The target is the bacterial leucine-responsive regulatory protein.

Target sequence: MYNIDDFDMKILTLLQANGRLTNQELSELVGLSASQCSRRRISLEQAQLIRGYHARLAPEAVGLGLVGLIEVSLITHAQEQIDSFHQMLEEVDAVLDAYKTTGDADYLLKVAVADLPALSDFISQTLSQHKSVAHIKTAVVLNRIKENGLLPVAR

Starting minibinder sequence: GRAEIRRLAAIVVAFMEALVADSQELGIRFSLVVSQEDERAARLLAREVRAGAHAKGLDGFYRITVDRYGNVTISV

Predicted complex (target, then binder):
């Protein structure tokens, strides 16, 4: 059983906003010693409440100028076909996020590609080739108003 | 502006060519949603897309609808 107190919540809030904070910087912001912050940070990581630290890249800097939001409907919900489709999604680098959703479609995918020809190729050569796919509905992202939002950490 | 809508329409038509080809080969249904600021802008986009699609010989392979919220939906 893992219990989170107010200090842990404050550490989570601070690290989510800036994962490069040192234990000394945390100590000054949280009001604990640096060693206490270190131990709590390690505990949060070991408990998987902090799942990692990562650089956030500008997609255009790496040649990914287009984001698509793609709804996919499958013909069948047979488990073998679902497992095959999920494996394909996990293996394809262009797929940034994939969700099984309620509603008319079965899945919502966020994909990043270089441009419209690349999006067309992804749809034709990867997504459409999976035999279970019945309908693909694509929306191209025109503007990125807000992305990678921080989780609101309640007290 | 009108020049931006024509450029977007050309991009959409190129995408439609690929989707029509895939639909004919694979039997998969496709739709593409392109949002505009309002219904009037959406109808202008739809008009330019229809003109471009006609020029590319795509008549009969797609349907375009426009709603009052400015959404252009292209179904193949």
């Amino acid at each position: 059983m893992y219990n989170i107190d107010d200090f842990d919540m404050k550490i989570l809030t601070l690290l989510q906003a800036n994962g490069r904070l040192t234990n000394q910087e945390l100590s000054e912001l949280v009001g604990l010693s640096a060693s206490q912050c270190s131990r709590r940070r390690i505990s949060l990581e070991q408990a998987q409440l902090i799942r990692g630290y990562h650089a956030r890249l500008a997609p255009e800097a790496v040649g990914l100028g287009l984001v698509g939001l793609i709804e996919v409907s499958l013909i069948t919900h047979a488990q073998e076909q679902i497992d095959s489709f999920h494996q394909m999604l996990e293996e394809v680098d262009a797929v940034l996020d994939a969700y099984k959703t309620t509603g008319d479609a079965d899945y919502l995918l966020k994909v990043a590609v270089a441009d419209l020809p690349a999006l067309s190729d992804f749809i034709s050569q990867t997504l459409s080739q999976h035999k279970s796919v019945a309908h693909i509905k694509t929306a191209v992202v025109l503007n990125r108003i807000k992305e990678n939002g921080l989780l609101p950490v309640a007290r | 502006g009108r020049a931006e809508i024509r450029r977007l329409a050309a991009i959409v038509v190129a995408f439609m060519e690929a989707l029509v080809a895939d639909s004919q080969e694979l039997g998969i249904r496709f739709s593409l949603v392109v949002s505009q600021e309002d219904e009037r802008a959406a109808r202008l986009l739809a008009r330019e897309v229809r003109a471009g699609a006609h020029a590319k010989g795509l008549d009969g392979f797609y349907r375009i609808t426009v709603d009052r919220y400015g959404n252009v939906t292209i179904s193949v």

All structures and binding effects described here are computed, and none has been tested by experiment.

Tighter or looser binding after changing the binder's serine 31 to aspartate? Much tighter, the prediction says. From the binder's first strand, either residue hydrogen-bonds to target His135 and pairs its backbone with target Ile136 and Thr138. Aspartate also rests against target Lys137, whose positive charge probably attracts it. Elsewhere, binder Ile11 gains contact with target Pro117, and binder Ser35 with target Leu142. This mutant becomes the working design, the basis for substitutions and comparisons unless a better one replaces it.

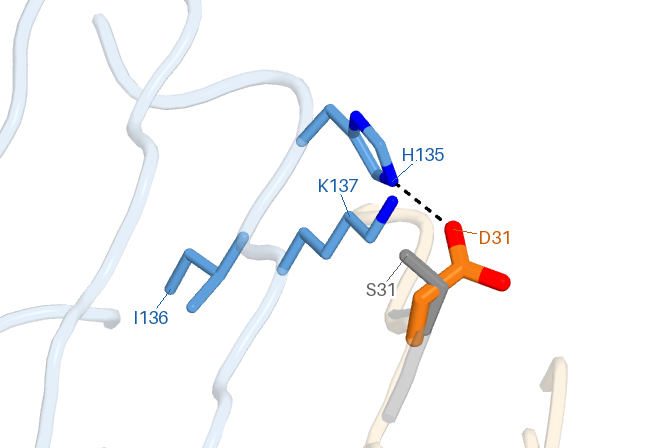
Serine 31 to aspartate, with the old side chain in gray, the new one in orange, and target His135, Ile136 and Lys137 in blue. In every panel, a dashed line is a polar contact in that particular model; a bond that most other predictions lack is treated as absent in the text.

Suppose aspartate 22 in the binder were changed to serine. What would happen to binding? It is predicted to weaken greatly. Asp22, on the first helix, lies against target Ser124 and hydrogen-bonds to it. Serine only grazes that residue, probably because it is too short to make the same bond. Asp22 stays.

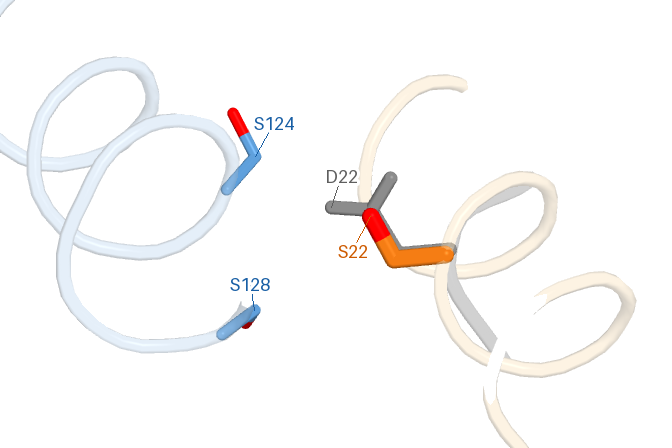
Aspartate 22 to serine, shown with target Ser124 and Ser128.

Does changing the binder's aspartate 31 to tyrosine reduce binding to the target? Yes, predicted binding falls sharply. The mutant cannot be placed reliably on the target, so its contacts are unknown. A bulky, neutral ring would give up any charge attraction to target Lys137 and may fit poorly beside target His135. The working design keeps Asp31.

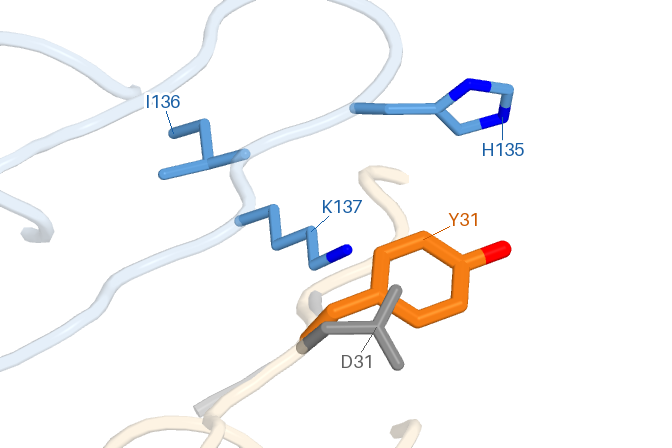
Aspartate 31 to tyrosine, with target His135, Ile136 and Lys137.

Tighter or looser binding after changing both leucine 19 to valine and aspartate 22 to glutamate in the binder's first helix? Far looser, by prediction, and no dependable bound structure emerges. Leu19 only brushes target Ile123, while Asp22 hydrogen-bonds to target Ser124. Glutamate keeps the charge but may overshoot that partner, and valine generally suits a helix less well than leucine. Either could be responsible, and neither is kept.

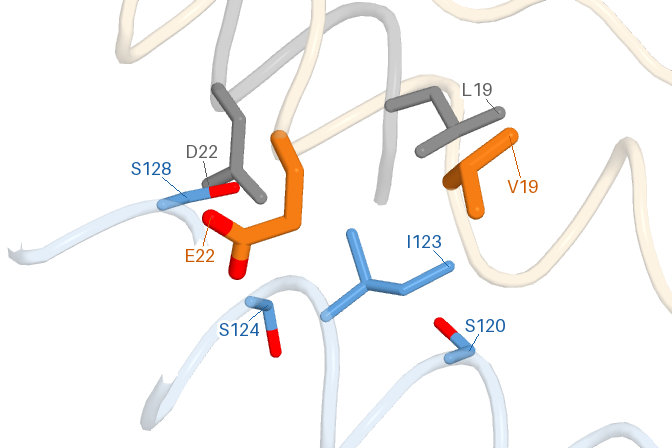
Leucine 19 to valine and aspartate 22 to glutamate, with target Ser120, Ile123, Ser124 and Ser128.

Suppose the binder's arginine 29 were changed to asparagine. How would binding respond? It is expected to become much weaker. Both residues, in the first strand, make backbone hydrogen bonds to target Ala134 and Ile136 and lie against target His135. The contacts therefore do not explain the loss, and intact strand pairing is no guarantee of a good result. Arg29 is retained.

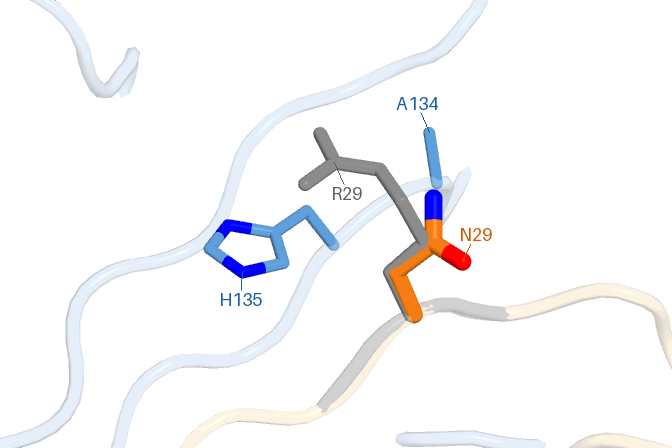
Arginine 29 to asparagine, beside target Ala134 and His135.

Does changing arginine 29 to glutamate, along with valine 33 to tyrosine, reduce the binder's hold on the target? Yes, the computed loss is large, and the mutant's position on the target is uncertain. In the working design, Arg29 leans on target His135, while Val33 pairs its backbone with target Thr138 and touches target Ala139. Reversing a charge at one end of this stretch or adding a large ring at the other could disturb it. Both substitutions are dropped.

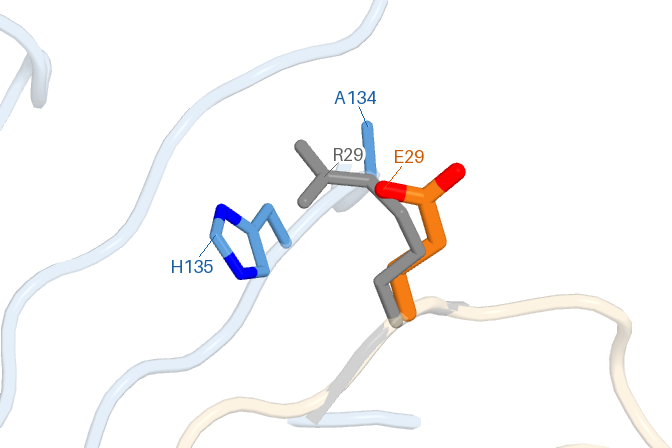
Arginine 29 to glutamate, with target Ala134 and His135.

Tighter or looser binding after changing the binder's leucine 26 to valine? Much looser, according to the model. Leu26 sits late in the first helix and rests on target Ser128. The mutant gives no trustworthy complex to inspect, but valine is shorter and branches next to the backbone, so it may reach less far or unsettle the helix. Leu26 stays.

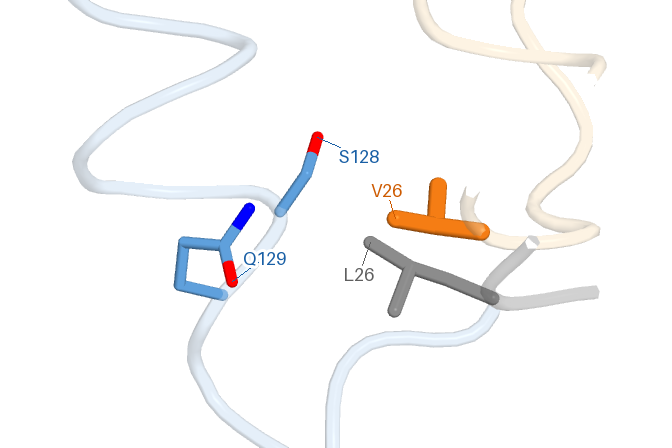
Leucine 26 to valine, near target Ser128 and Gln129.

Suppose isoleucine 11 in the binder's first helix were changed to arginine. What would happen to binding? It is predicted to improve. Ile11 touches target Leu116 and Pro117, whereas arginine keeps only the Leu116 contact, and binder Ser35 loses touch with target Leu142. These contacts do not account for the gain. Possibly the site suits a side chain that lays its carbon stem against the leucine and offers a polar tip to water. Arg11 joins Asp31 in the working design.

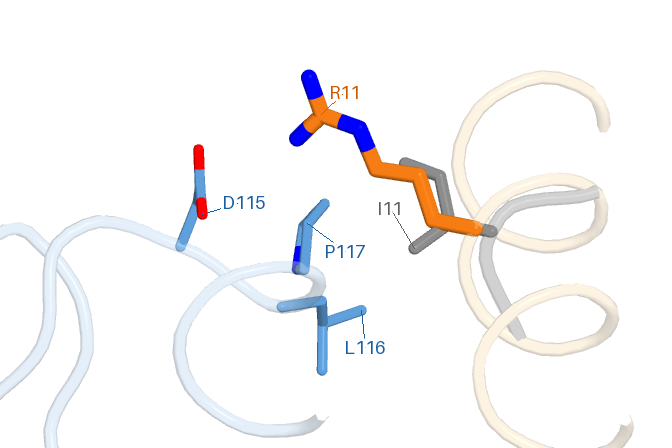
Isoleucine 11 to arginine, with target Asp115, Leu116 and Pro117.

Does changing the binder's leucine 32 to isoleucine reduce binding? Yes, modelled binding drops a great deal. Leu32, in the first strand, sits against target Thr138, which isoleucine hardly reaches. Binder Ser35 regains contact with target Leu142, but this does not rescue the mutant. Since the two side chains are isomers, shape seems to matter here beyond hydrophobicity. Leu32 is kept.

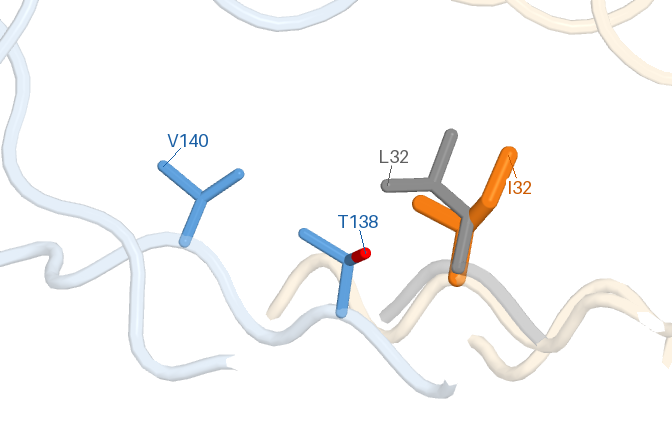
Leucine 32 to isoleucine, beside target Thr138 and Val140.

Tighter or looser binding after changing the binder's aspartate 31 back to serine? Far looser, in the prediction. Serine preserves the hydrogen bond to target His135 and the backbone pairing with target Ile136 and Thr138, and here it even touches target Lys137. Merely touching the lysine thus appears insufficient, which supports the inference that aspartate's advantage is its negative charge. Asp31 remains.

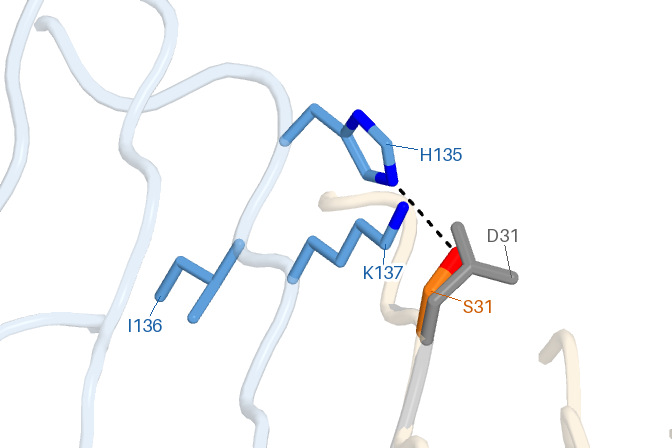
Aspartate 31 to serine, with target His135, Ile136 and Lys137.

Suppose the binder carried both isoleucine 28 to tryptophan and aspartate 31 to isoleucine. What would become of its binding? It is expected to weaken severely, with no credible bound arrangement. Ile28, in the loop before the first strand, nestles among target Ser128, Val133 and Ile136, where tryptophan may be too large. Isoleucine at position 31 offers neither a side-chain hydrogen bond for target His135 nor a charge for target Lys137. The effects cannot be separated, and the pair is discarded.

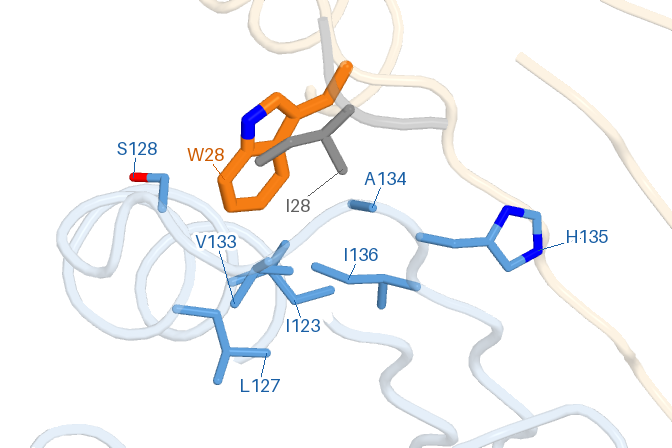
Isoleucine 28 to tryptophan, among target residues including Ile123, Ser128, Val133 and Ile136.

Does changing the binder's aspartate 22 to tyrosine and arginine 29 to leucine reduce binding? Yes, by a wide predicted margin. The modelled complex is too uncertain to show new contacts. Tyrosine may forfeit the hydrogen bond to target Ser124, and leucine may sit less well than arginine against target His135. Other substitutions at each position fare badly alone, so both could contribute. Neither is carried forward.

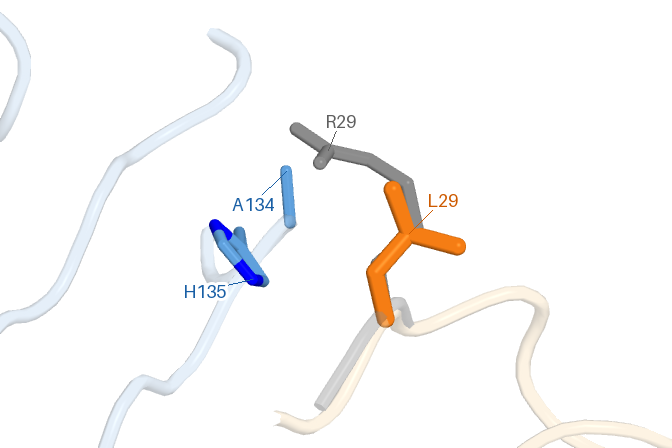
Arginine 29 to leucine, with target Ala134 and His135.

Tighter or looser binding after changing phenylalanine 30 to valine and leucine 32 to asparagine in the binder's first strand? Much looser is the prediction, and the mutant finds no convincing placement. Phe30 presses against target Ile123 and Ile136, and Leu32 against target Thr138. Shrinking one and making the other polar plausibly strips away hydrophobic packing, although each substitution's share is unknown. The working design is unchanged.

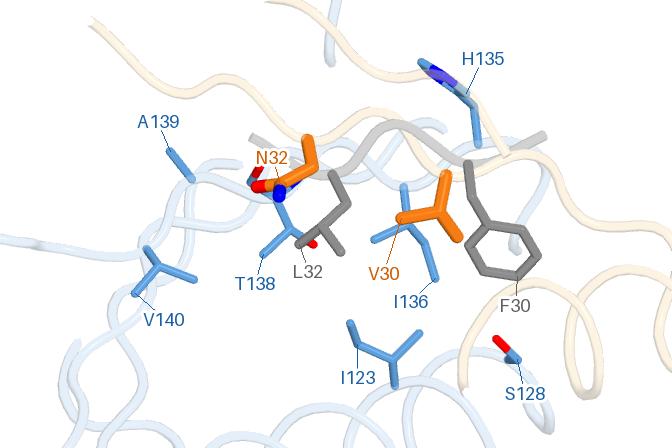
Phenylalanine 30 to valine and leucine 32 to asparagine, with target residues including Ile123, Ile136 and Thr138.

Suppose the binder's isoleucine 28 were changed to tyrosine. What would binding do? It would weaken markedly, the model predicts. Tyrosine still touches target Ser128 and Ile136, but trades target Val133 for Ile123 and Ala134. Elsewhere, binder Asp22 switches its hydrogen bond from target Ser124 to Ser128, binder Leu19 meets target Ile123, and binder Arg11 leaves target Leu116. The larger ring seems to shift how the helix sits, so its new contacts come at a price. Ile28 stays.

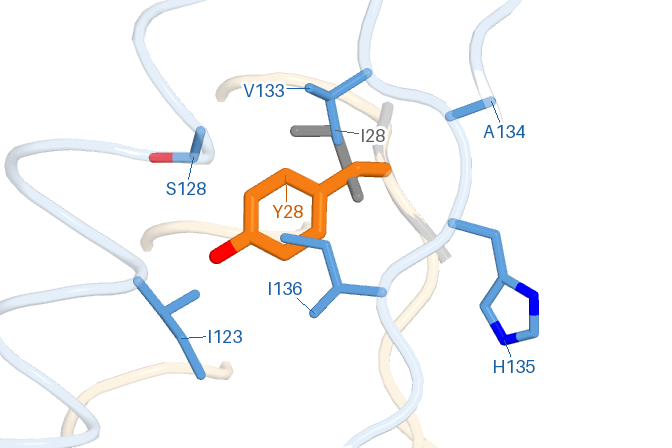
Isoleucine 28 to tyrosine, with target residues including Ile123, Ser128, Val133, Ala134 and Ile136.

Does changing the binder's leucine 26 to lysine reduce binding? No, predicted binding holds about level. Lysine rests on target Ser128 as leucine does, and binder Ser35 picks up contact with target Leu142. Unlike valine, both leucine and lysine are fairly long and comfortable in helices, which may be what this position needs. With no clear gain, the working design keeps Leu26.

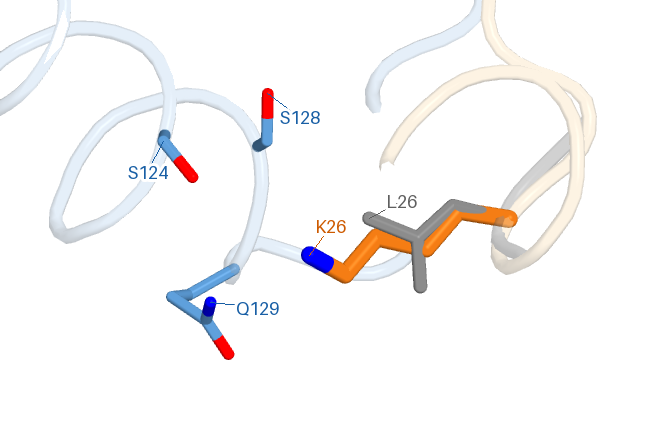
Leucine 26 to lysine, near target Ser124, Ser128 and Gln129.

Tighter or looser binding after changing the binder's glycine 27 to phenylalanine and valine 33 to glutamine? Far looser, as computed. Position 27, in the loop, only skims target Ala134 with either residue. Gln33, like Val33, pairs its backbone with target Thr138 and Val140 and touches target Ala139. The contacts leave the loss unexplained. The loop may need glycine's flexibility, or the strand may prefer valine, and both substitutions are set aside.

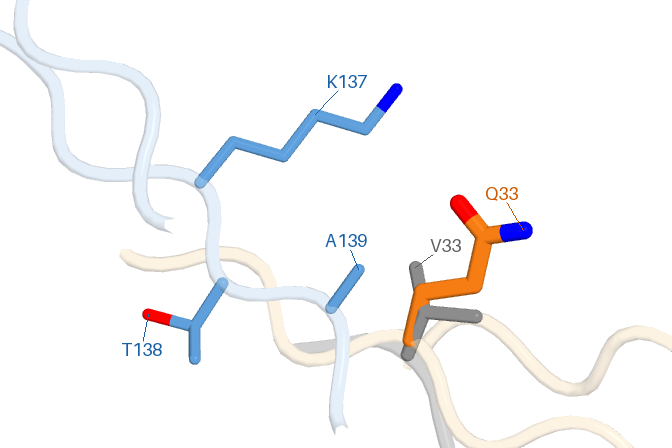
Valine 33 to glutamine, with target Lys137, Thr138 and Ala139.

Suppose phenylalanine 15 in the binder's first helix were changed to glutamine. What would happen to binding? A large loss is predicted. The phenylalanine ring spreads across target Leu116, Leu119, Ser120 and Ile123, whereas glutamine touches only Ser120. A polar amide is probably a poor cover for this mostly hydrophobic face of the target helix. Phe15 is retained.

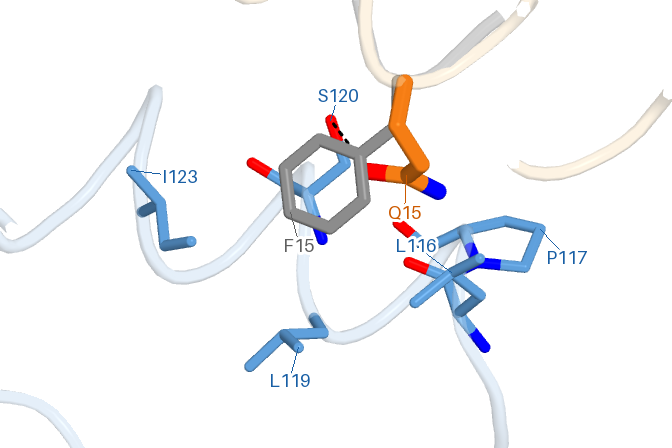
Phenylalanine 15 to glutamine, with target Leu116, Pro117, Leu119, Ser120 and Ile123.

Does changing the binder's arginine 11 to glutamate and aspartate 38 to threonine reduce binding? No, it increases predicted binding. Glu11 lies against target Leu116 as arginine does, while position 38, in a loop, makes no lasting target contact before or after. Its neighbor, binder Glu37, gains a hydrogen bond to target Asn143. Threonine might help the loop present that glutamate, but neither substitution is tested alone, so neither can take the credit. Both enter the working design.

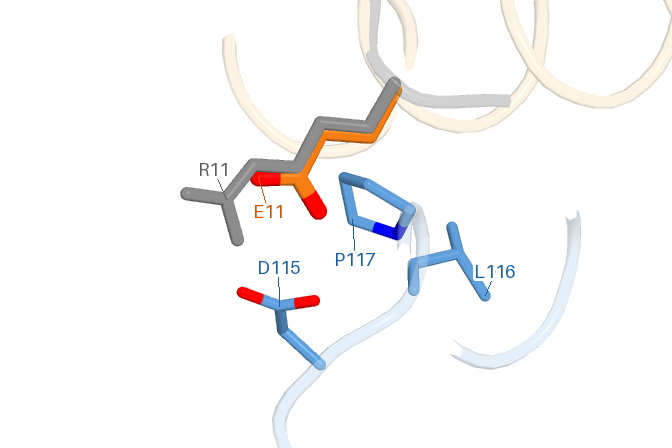
Arginine 11 to glutamate, with target Asp115, Leu116 and Pro117.

This last mutant is the best design overall and is predicted to bind far better than the starting binder. It differs from the start by isoleucine 11 to glutamate, serine 31 to aspartate and aspartate 38 to threonine.

Final sequence: GRAEIRRLAAEVVAFMEALVADSQELGIRFDLVVSQETERAARLLAREVRAGAHAKGLDGFYRITVDRYGNVTISV

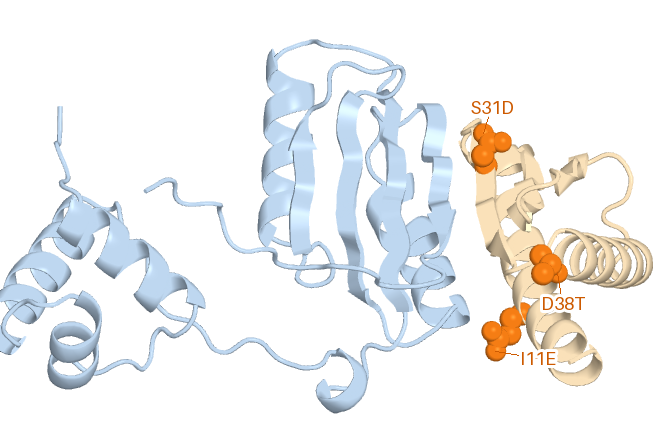
The whole final complex, with the target in pale blue, the binder in pale orange, and the side chains that differ from the start as orange spheres.

Against this target, the predictions favor a binder strand, positions 29 to 33, that pairs its backbone with the target strand from Ala134 to Val140. Its side chains matter too. The preferred ones are arginine at 29 against target His135, a small acidic residue at 31 beside target His135 and Lys137, and hydrophobic Phe30 and Leu32 over target Ile123, Ile136 and Thr138. In the preceding binder loop, isoleucine at 28 is favored over a large aromatic ring.

On the binder's first helix, the predictions favor phenylalanine at 15 to cover target Leu116, Leu119 and Ile123, aspartate at 22 to hydrogen-bond with target Ser124, and leucine or lysine at 26 against target Ser128. Position 11 appears to accept a long polar side chain of either charge. The changes they disfavor include removing the acid at 22 or 31, making position 15 polar, putting asparagine at 29, and replacing Leu26 or Leu32 with a residue that branches next to the backbone, however conservative that substitution looks.